Designing a minibinder against PTS sugar transporter subunit IIA

Target, PTS sugar transporter subunit IIA from Oscillospiraceae (possibly a single domain): MRITDLLKQSAIELNVSVANKQAAIDKLVSLHEKSGNLVNAAEYKKGILAREEMGTTAVGMEVAIPHAKSKAVKAPALAAITVPNGVNYDAPDGQPCKLIFMIAATTDGDVHLEVLARLMQLLMHEDFTAKLKAAKTPKEFISIIDAKETEKFPDEPKAEVPAKKGYRVLAITACPTGIAHT

Starting binder, 94 residues: DELMKNLLKIFKNEYEELLRGRGEISEEELERKELILVMFAFEMVEEYKDKDKEIYEMAYDFLADILKKSNLYEALEKKSSSSLRKIVEEIINQ

The site on the target includes a largely hydrophobic stretch (Val59, Met61, Leu113, Leu116, Ala117, Met120, Met124), the polar residues Arg51, His67 and Lys69, and the acidic Asp110 and Glu126. The binder lays its second helix across this surface, flanked by its first helix and a stretch near the start of its fourth. All structures and shifts in binding described here are computed, not measured.

1. The first change is E43G. In the binder's second helix, Glu43 forms a salt bridge with target Arg51, hydrogen-bonds to His67 and lies against Leu116. The prediction is that binding falls sharply. No reliable bound arrangement emerges, so new contacts cannot be described. Glycine gives up the side-chain interactions and may also loosen the helix.

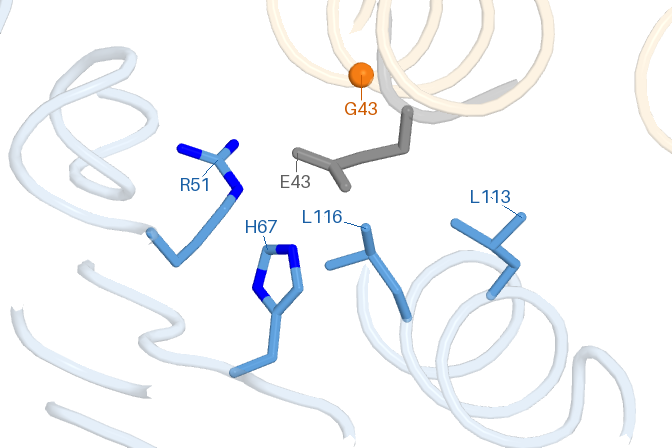
E43G beside target Arg51, His67, Leu113 and Leu116, with the old side chain gray, the new one orange and target residues blue. Each close-up shows one of several predicted models, with close polar atoms joined by dashes; the text counts only contacts that most of the models share.

2. L3I alters a first-helix leucine that rests on target Glu114. Taken on its own, it appears neutral for predicted binding. Isoleucine only grazes Glu114, suggesting that this contact contributes little.

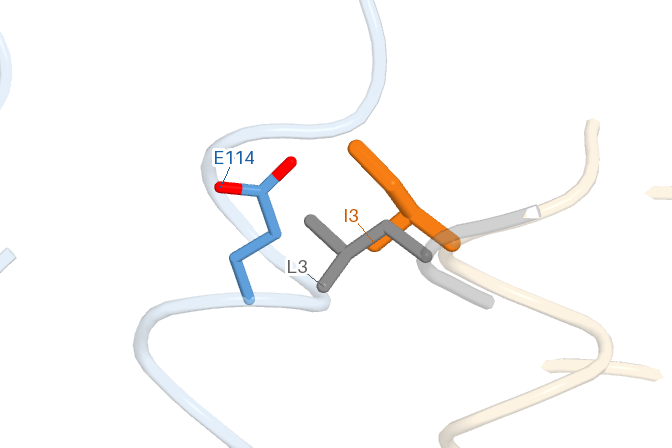
L3I beside target Glu114.

3. E43A returns to the glutamate that engages target Arg51 and His67. The variant's affinity is estimated to be far below that of the best design so far, still the starting binder. Again there is no dependable placement on the target. Since alanine suits helices well, the lost side-chain interactions explain both substitutions better than glycine's flexibility does.

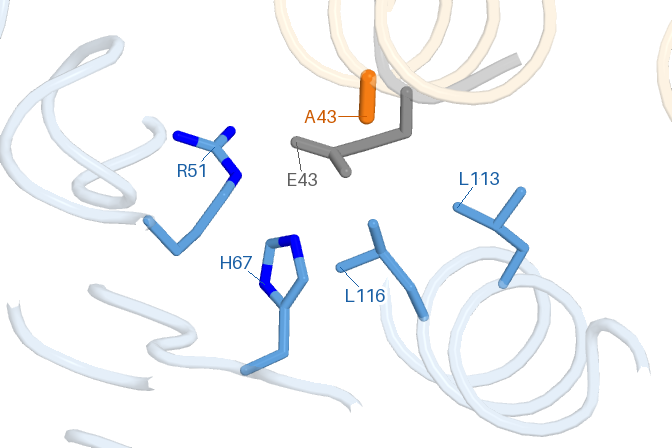
E43A with target Arg51, His67, Leu113 and Leu116.

4. L3F+K33L changes Leu3, against target Glu114, and second-helix Lys33, against target Met124. In the model, this is a step back. Both new residues keep those partners, and binder Glu43 gains packing with Arg51, but binder Phe11 loses Met120 and Leu37 loses Met124. Disturbed hydrophobic packing may be the cost, though neither change can be blamed individually.

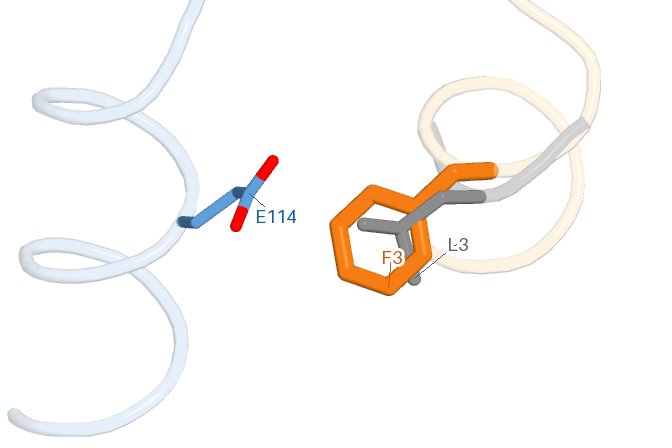
L3F beside target Glu114.

5. E28R+R32A changes two second-helix residues. Glu28 has no lasting target contact, while Arg32 lies against target Gly60, Met61 and Glu126, forming a salt bridge with the last. The pair is predicted to enhance binding and is carried forward. Arg28 makes no lasting contact either, and Ala32 keeps Gly60 and Met61 but gives up the salt bridge. Binder Phe42 and Glu43 now pack against target Arg51. A smaller residue at 32 may let the helix settle better, but the two changes are not tested separately.

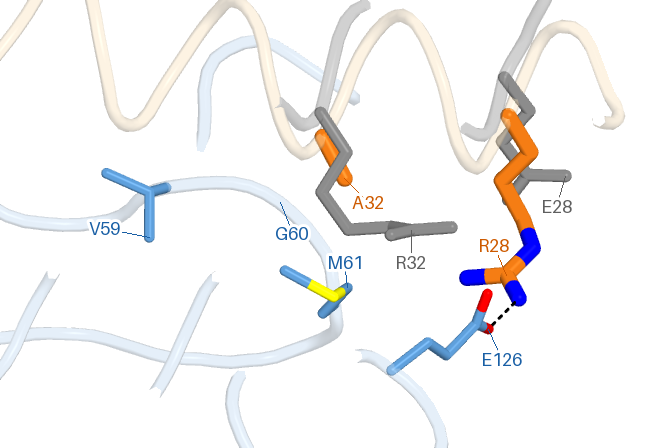
E28R+R32A with target Val59, Gly60, Met61 and Glu126.

6. I36M changes a second-helix isoleucine seated among target Val59, Met120, Leu123 and Met124. This binder is predicted to bind more strongly than the best design so far, and replaces it. Methionine keeps those neighbors and also reaches Met61. Elsewhere, binder Phe11 trades Met120 for Met124, Met39 loses Met120, and Glu43 and Met44 meet Leu113. A flexible, unbranched side chain probably fits this hydrophobic patch better.

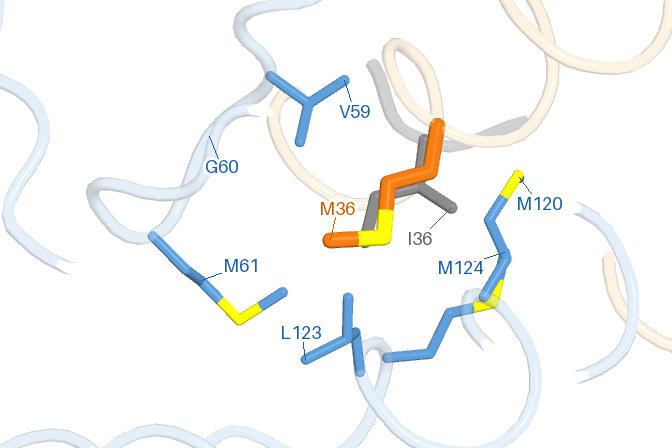
I36M among target Val59, Met61, Met120, Leu123 and Met124.

7. S83V changes a fourth-helix serine that touches target Met54. Predicted binding is flat. Valine touches the same methionine, so extra hydrophobicity here seems to bring nothing.

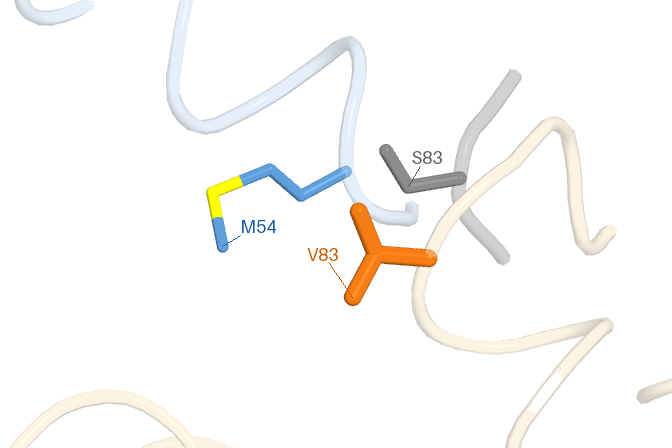
S83V beside target Met54.

8. Y48F removes the hydroxyl from Tyr48, a second-helix residue that hydrogen-bonds to target Asp110. By itself, the change appears to leave modelled binding where it was. Phenylalanine loses the bond and rests against Leu113. Either the bond is worth little or the new packing offsets it.

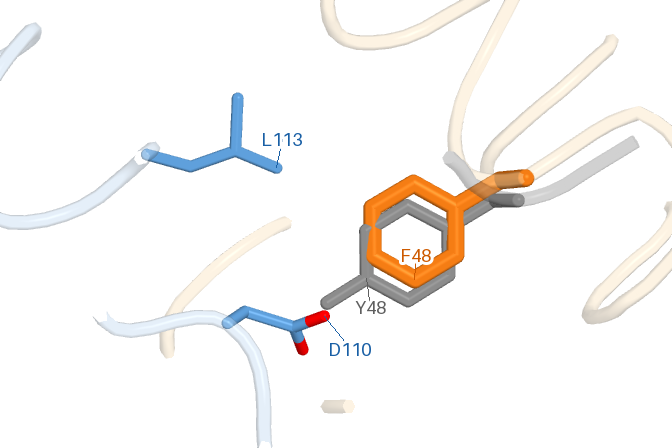
Y48F with target Asp110 and Leu113.

9. F42D replaces a second-helix ring that lies against target Arg51 and Met54. Estimated affinity is lower than for the best design so far. Asp42 finds no stable partner, despite the nearby arginine. Binder Glu43 also loses its packing with Arg51, Glu47 its hydrogen bond to His112, and Ser83 its packing with Met54. The ring probably provides a broad surface that a short, charged side chain cannot.

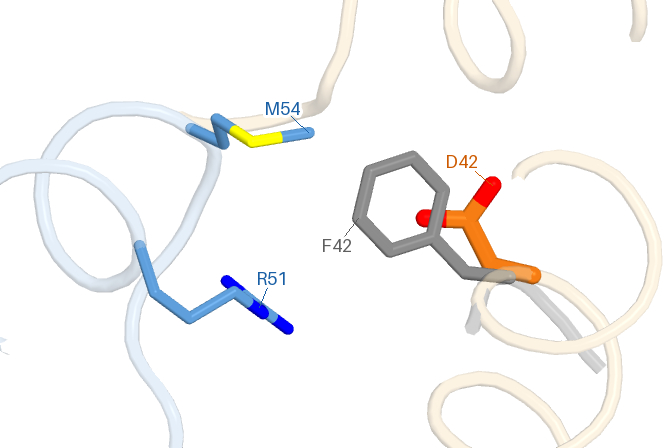
F42D with target Arg51 and Met54.

10. E43T+Y48D changes Glu43, which bonds with target Arg51 and His67 and touches Leu113 and Leu116, and Tyr48, the partner of target Asp110. The computed result is a regression. Thr43 hydrogen-bonds to Arg51 and still touches His67 and both leucines, but loses the salt bridge and the bond to His67. Asp48 makes no lasting contact, and nearby hydrophobic packing rearranges. Losing the charge at 43 and placing an acid near Asp110 could each contribute.

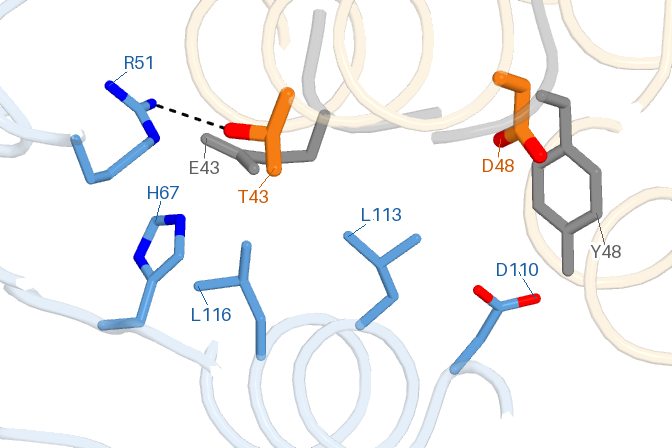
E43T+Y48D with target Arg51, His67, Asp110, Leu113 and Leu116.

11. E43D shortens by one carbon the acid that pairs with target Arg51 and His67. The prediction is enhanced binding, and Asp43 is carried forward. It keeps the salt bridge and hydrogen bond while withdrawing from Leu113 and Leu116, and binder Phe11 regains Met120. The carboxylate thus seems to matter more than the packing. A shorter side chain may hold it in place with less loss of flexibility.

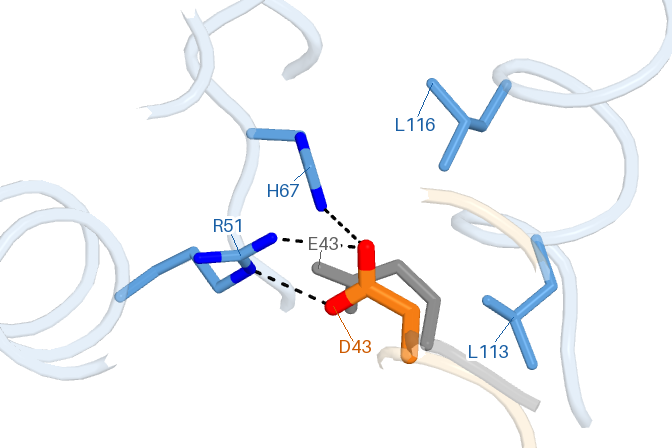
E43D with target Arg51, His67, Leu113 and Leu116.

12. E31A+S83N changes second-helix Glu31, which just brushes target Asp93, and Ser83, which touches target Met54 and shares a backbone hydrogen bond with it. Predicted binding is comparable to the best design so far. Ala31 has no lasting contact, and Asn83 still touches Met54, although the backbone bond is no longer seen. Binder Glu47 also loses its packing with His112. Together these losses appear to cost little.

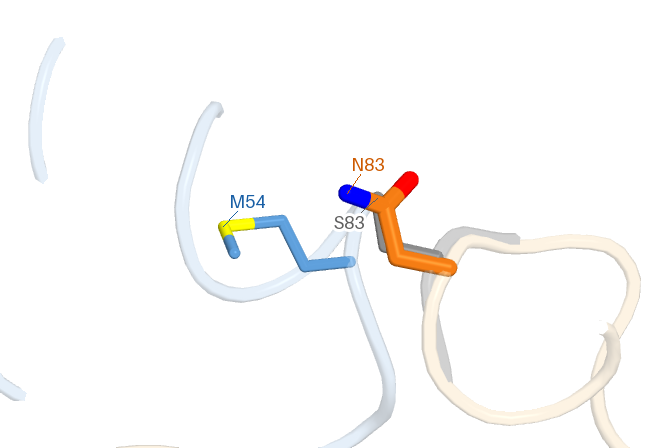
S83N beside target Met54.

13. E29A removes a second-helix negative charge close to the target's likewise negative Glu126. Binding is predicted to stay level. Alanine only skims Glu126. Any repulsion was probably weak, as it often is where water can screen the charges.

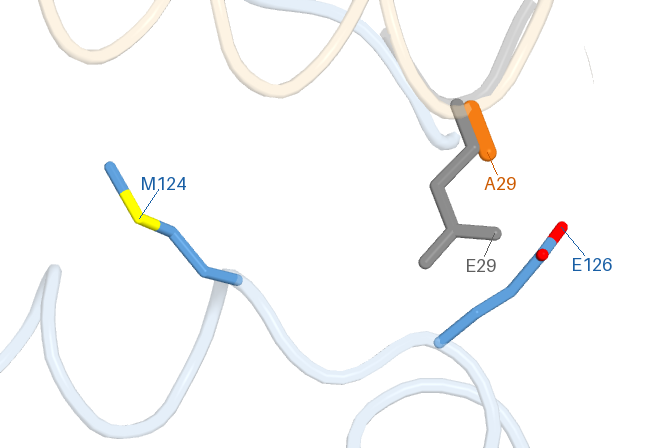
E29A with target Met124 and Glu126.

14. N13E changes a first-helix residue with no lasting target contact. Taken alone, it appears neutral in the prediction. Glu13 also stays clear of the target, which fits the result. Binder Met44 loses contact with Leu113 at no evident cost.

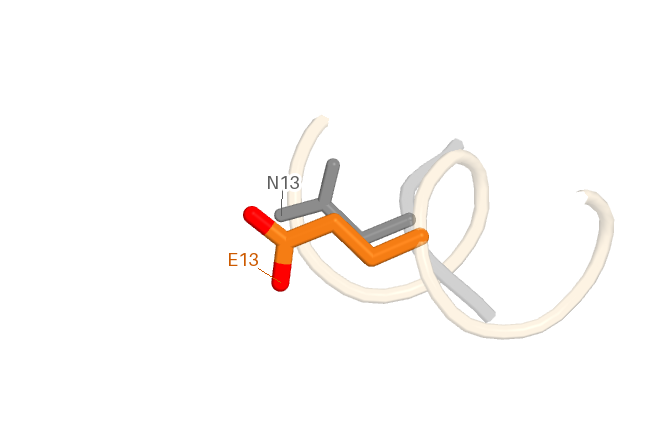
N13E, with no target residue close enough to draw.

15. D43W puts a large aromatic ring in place of the acid bonded to target Arg51 and His67. Estimated affinity is far below that of the best design so far. Tryptophan lies against Thr57, Val59, His67 and Leu116 but makes neither polar bond. The binder shifts: its Ala32 leaves Gly60, Leu35 moves from Val59 to Asp93, and Met39 moves from Thr57 to Pro92. The added packing apparently cannot make up for the lost bonds and the displaced helix.

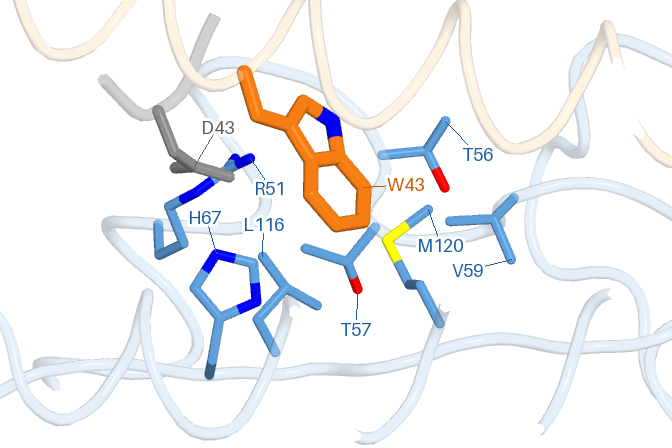
D43W among target Arg51, Thr57, Val59, His67 and Leu116.

16. S83K puts a long, positive side chain on the residue that contacts and backbone-bonds to target Met54. The model shows no real change in binding. Lysine keeps the packing, though the backbone bond is not seen. With valine and asparagine also tolerated, side-chain identity seems unimportant here.

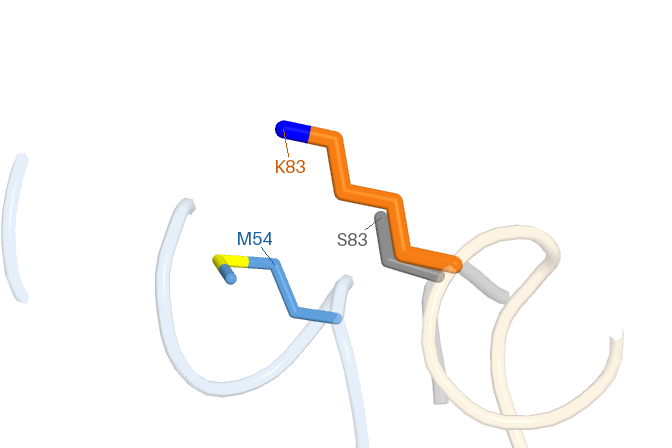
S83K beside target Met54.

17. Y73K changes a binder loop residue with no persistent target contact. It is predicted to do essentially nothing to binding. Lysine makes no such contact either, as fits a position outside the interface.

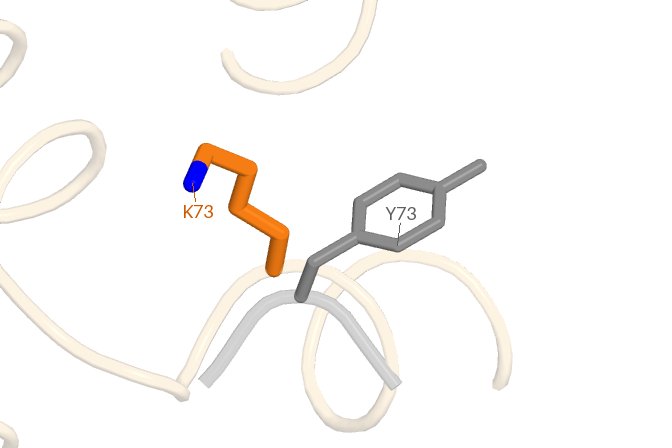
Y73K, with no target residue near enough to show.

18. A32S adds a hydroxyl to the alanine lying against target Gly60 and Met61. Predicted binding is about equal to the best design so far, so alanine stays. Serine keeps both contacts and hydrogen-bonds to the backbone of Val59. That bond may merely repay the cost of taking the hydroxyl out of water.

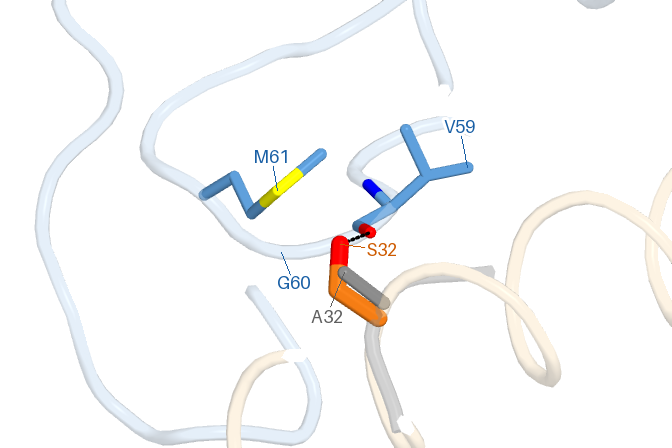
A32S with target Val59, Gly60 and Met61.

The best design overall carries E28R+R32A+I36M+E43D. It is predicted to bind far better than the starting binder, and its interface is modelled with confidence.

Final binder: DELMKNLLKIFKNEYEELLRGRGEISERELEAKELMLVMFAFDMVEEYKDKDKEIYEMAYDFLADILKKSNLYEALEKKSSSSLRKIVEEIINQ

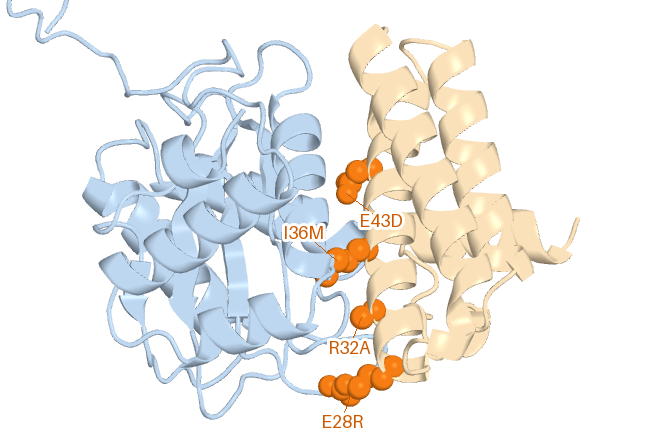
The final complex, with the target pale blue, the binder pale orange and side chains that differ from the start as orange spheres.

The predictions favor, above all, an acid at binder position 43 to engage target Arg51 and His67, with aspartate preferred to glutamate. Next to it, they favor keeping the ring of Phe42 against Arg51 and Met54. At 36 they prefer flexible, hydrophobic methionine to isoleucine, against target Val59, Leu123 and Met124. Binder Phe11, Leu35, Leu37, Met39 and Phe40 supply further hydrophobic packing, though none is varied here. At 32, alanine or serine suits the target's Gly60 and Met61, with the caution that alanine's predicted gain comes together with Arg28.

Binder positions 13, 29, 73 and 83 tolerate the changes tried, as do 3 with isoleucine and 48 with phenylalanine. The predictions argue most strongly against glycine, alanine or tryptophan at 43, and also against aspartate at 42 and the pairs L3F+K33L and E43T+Y48D.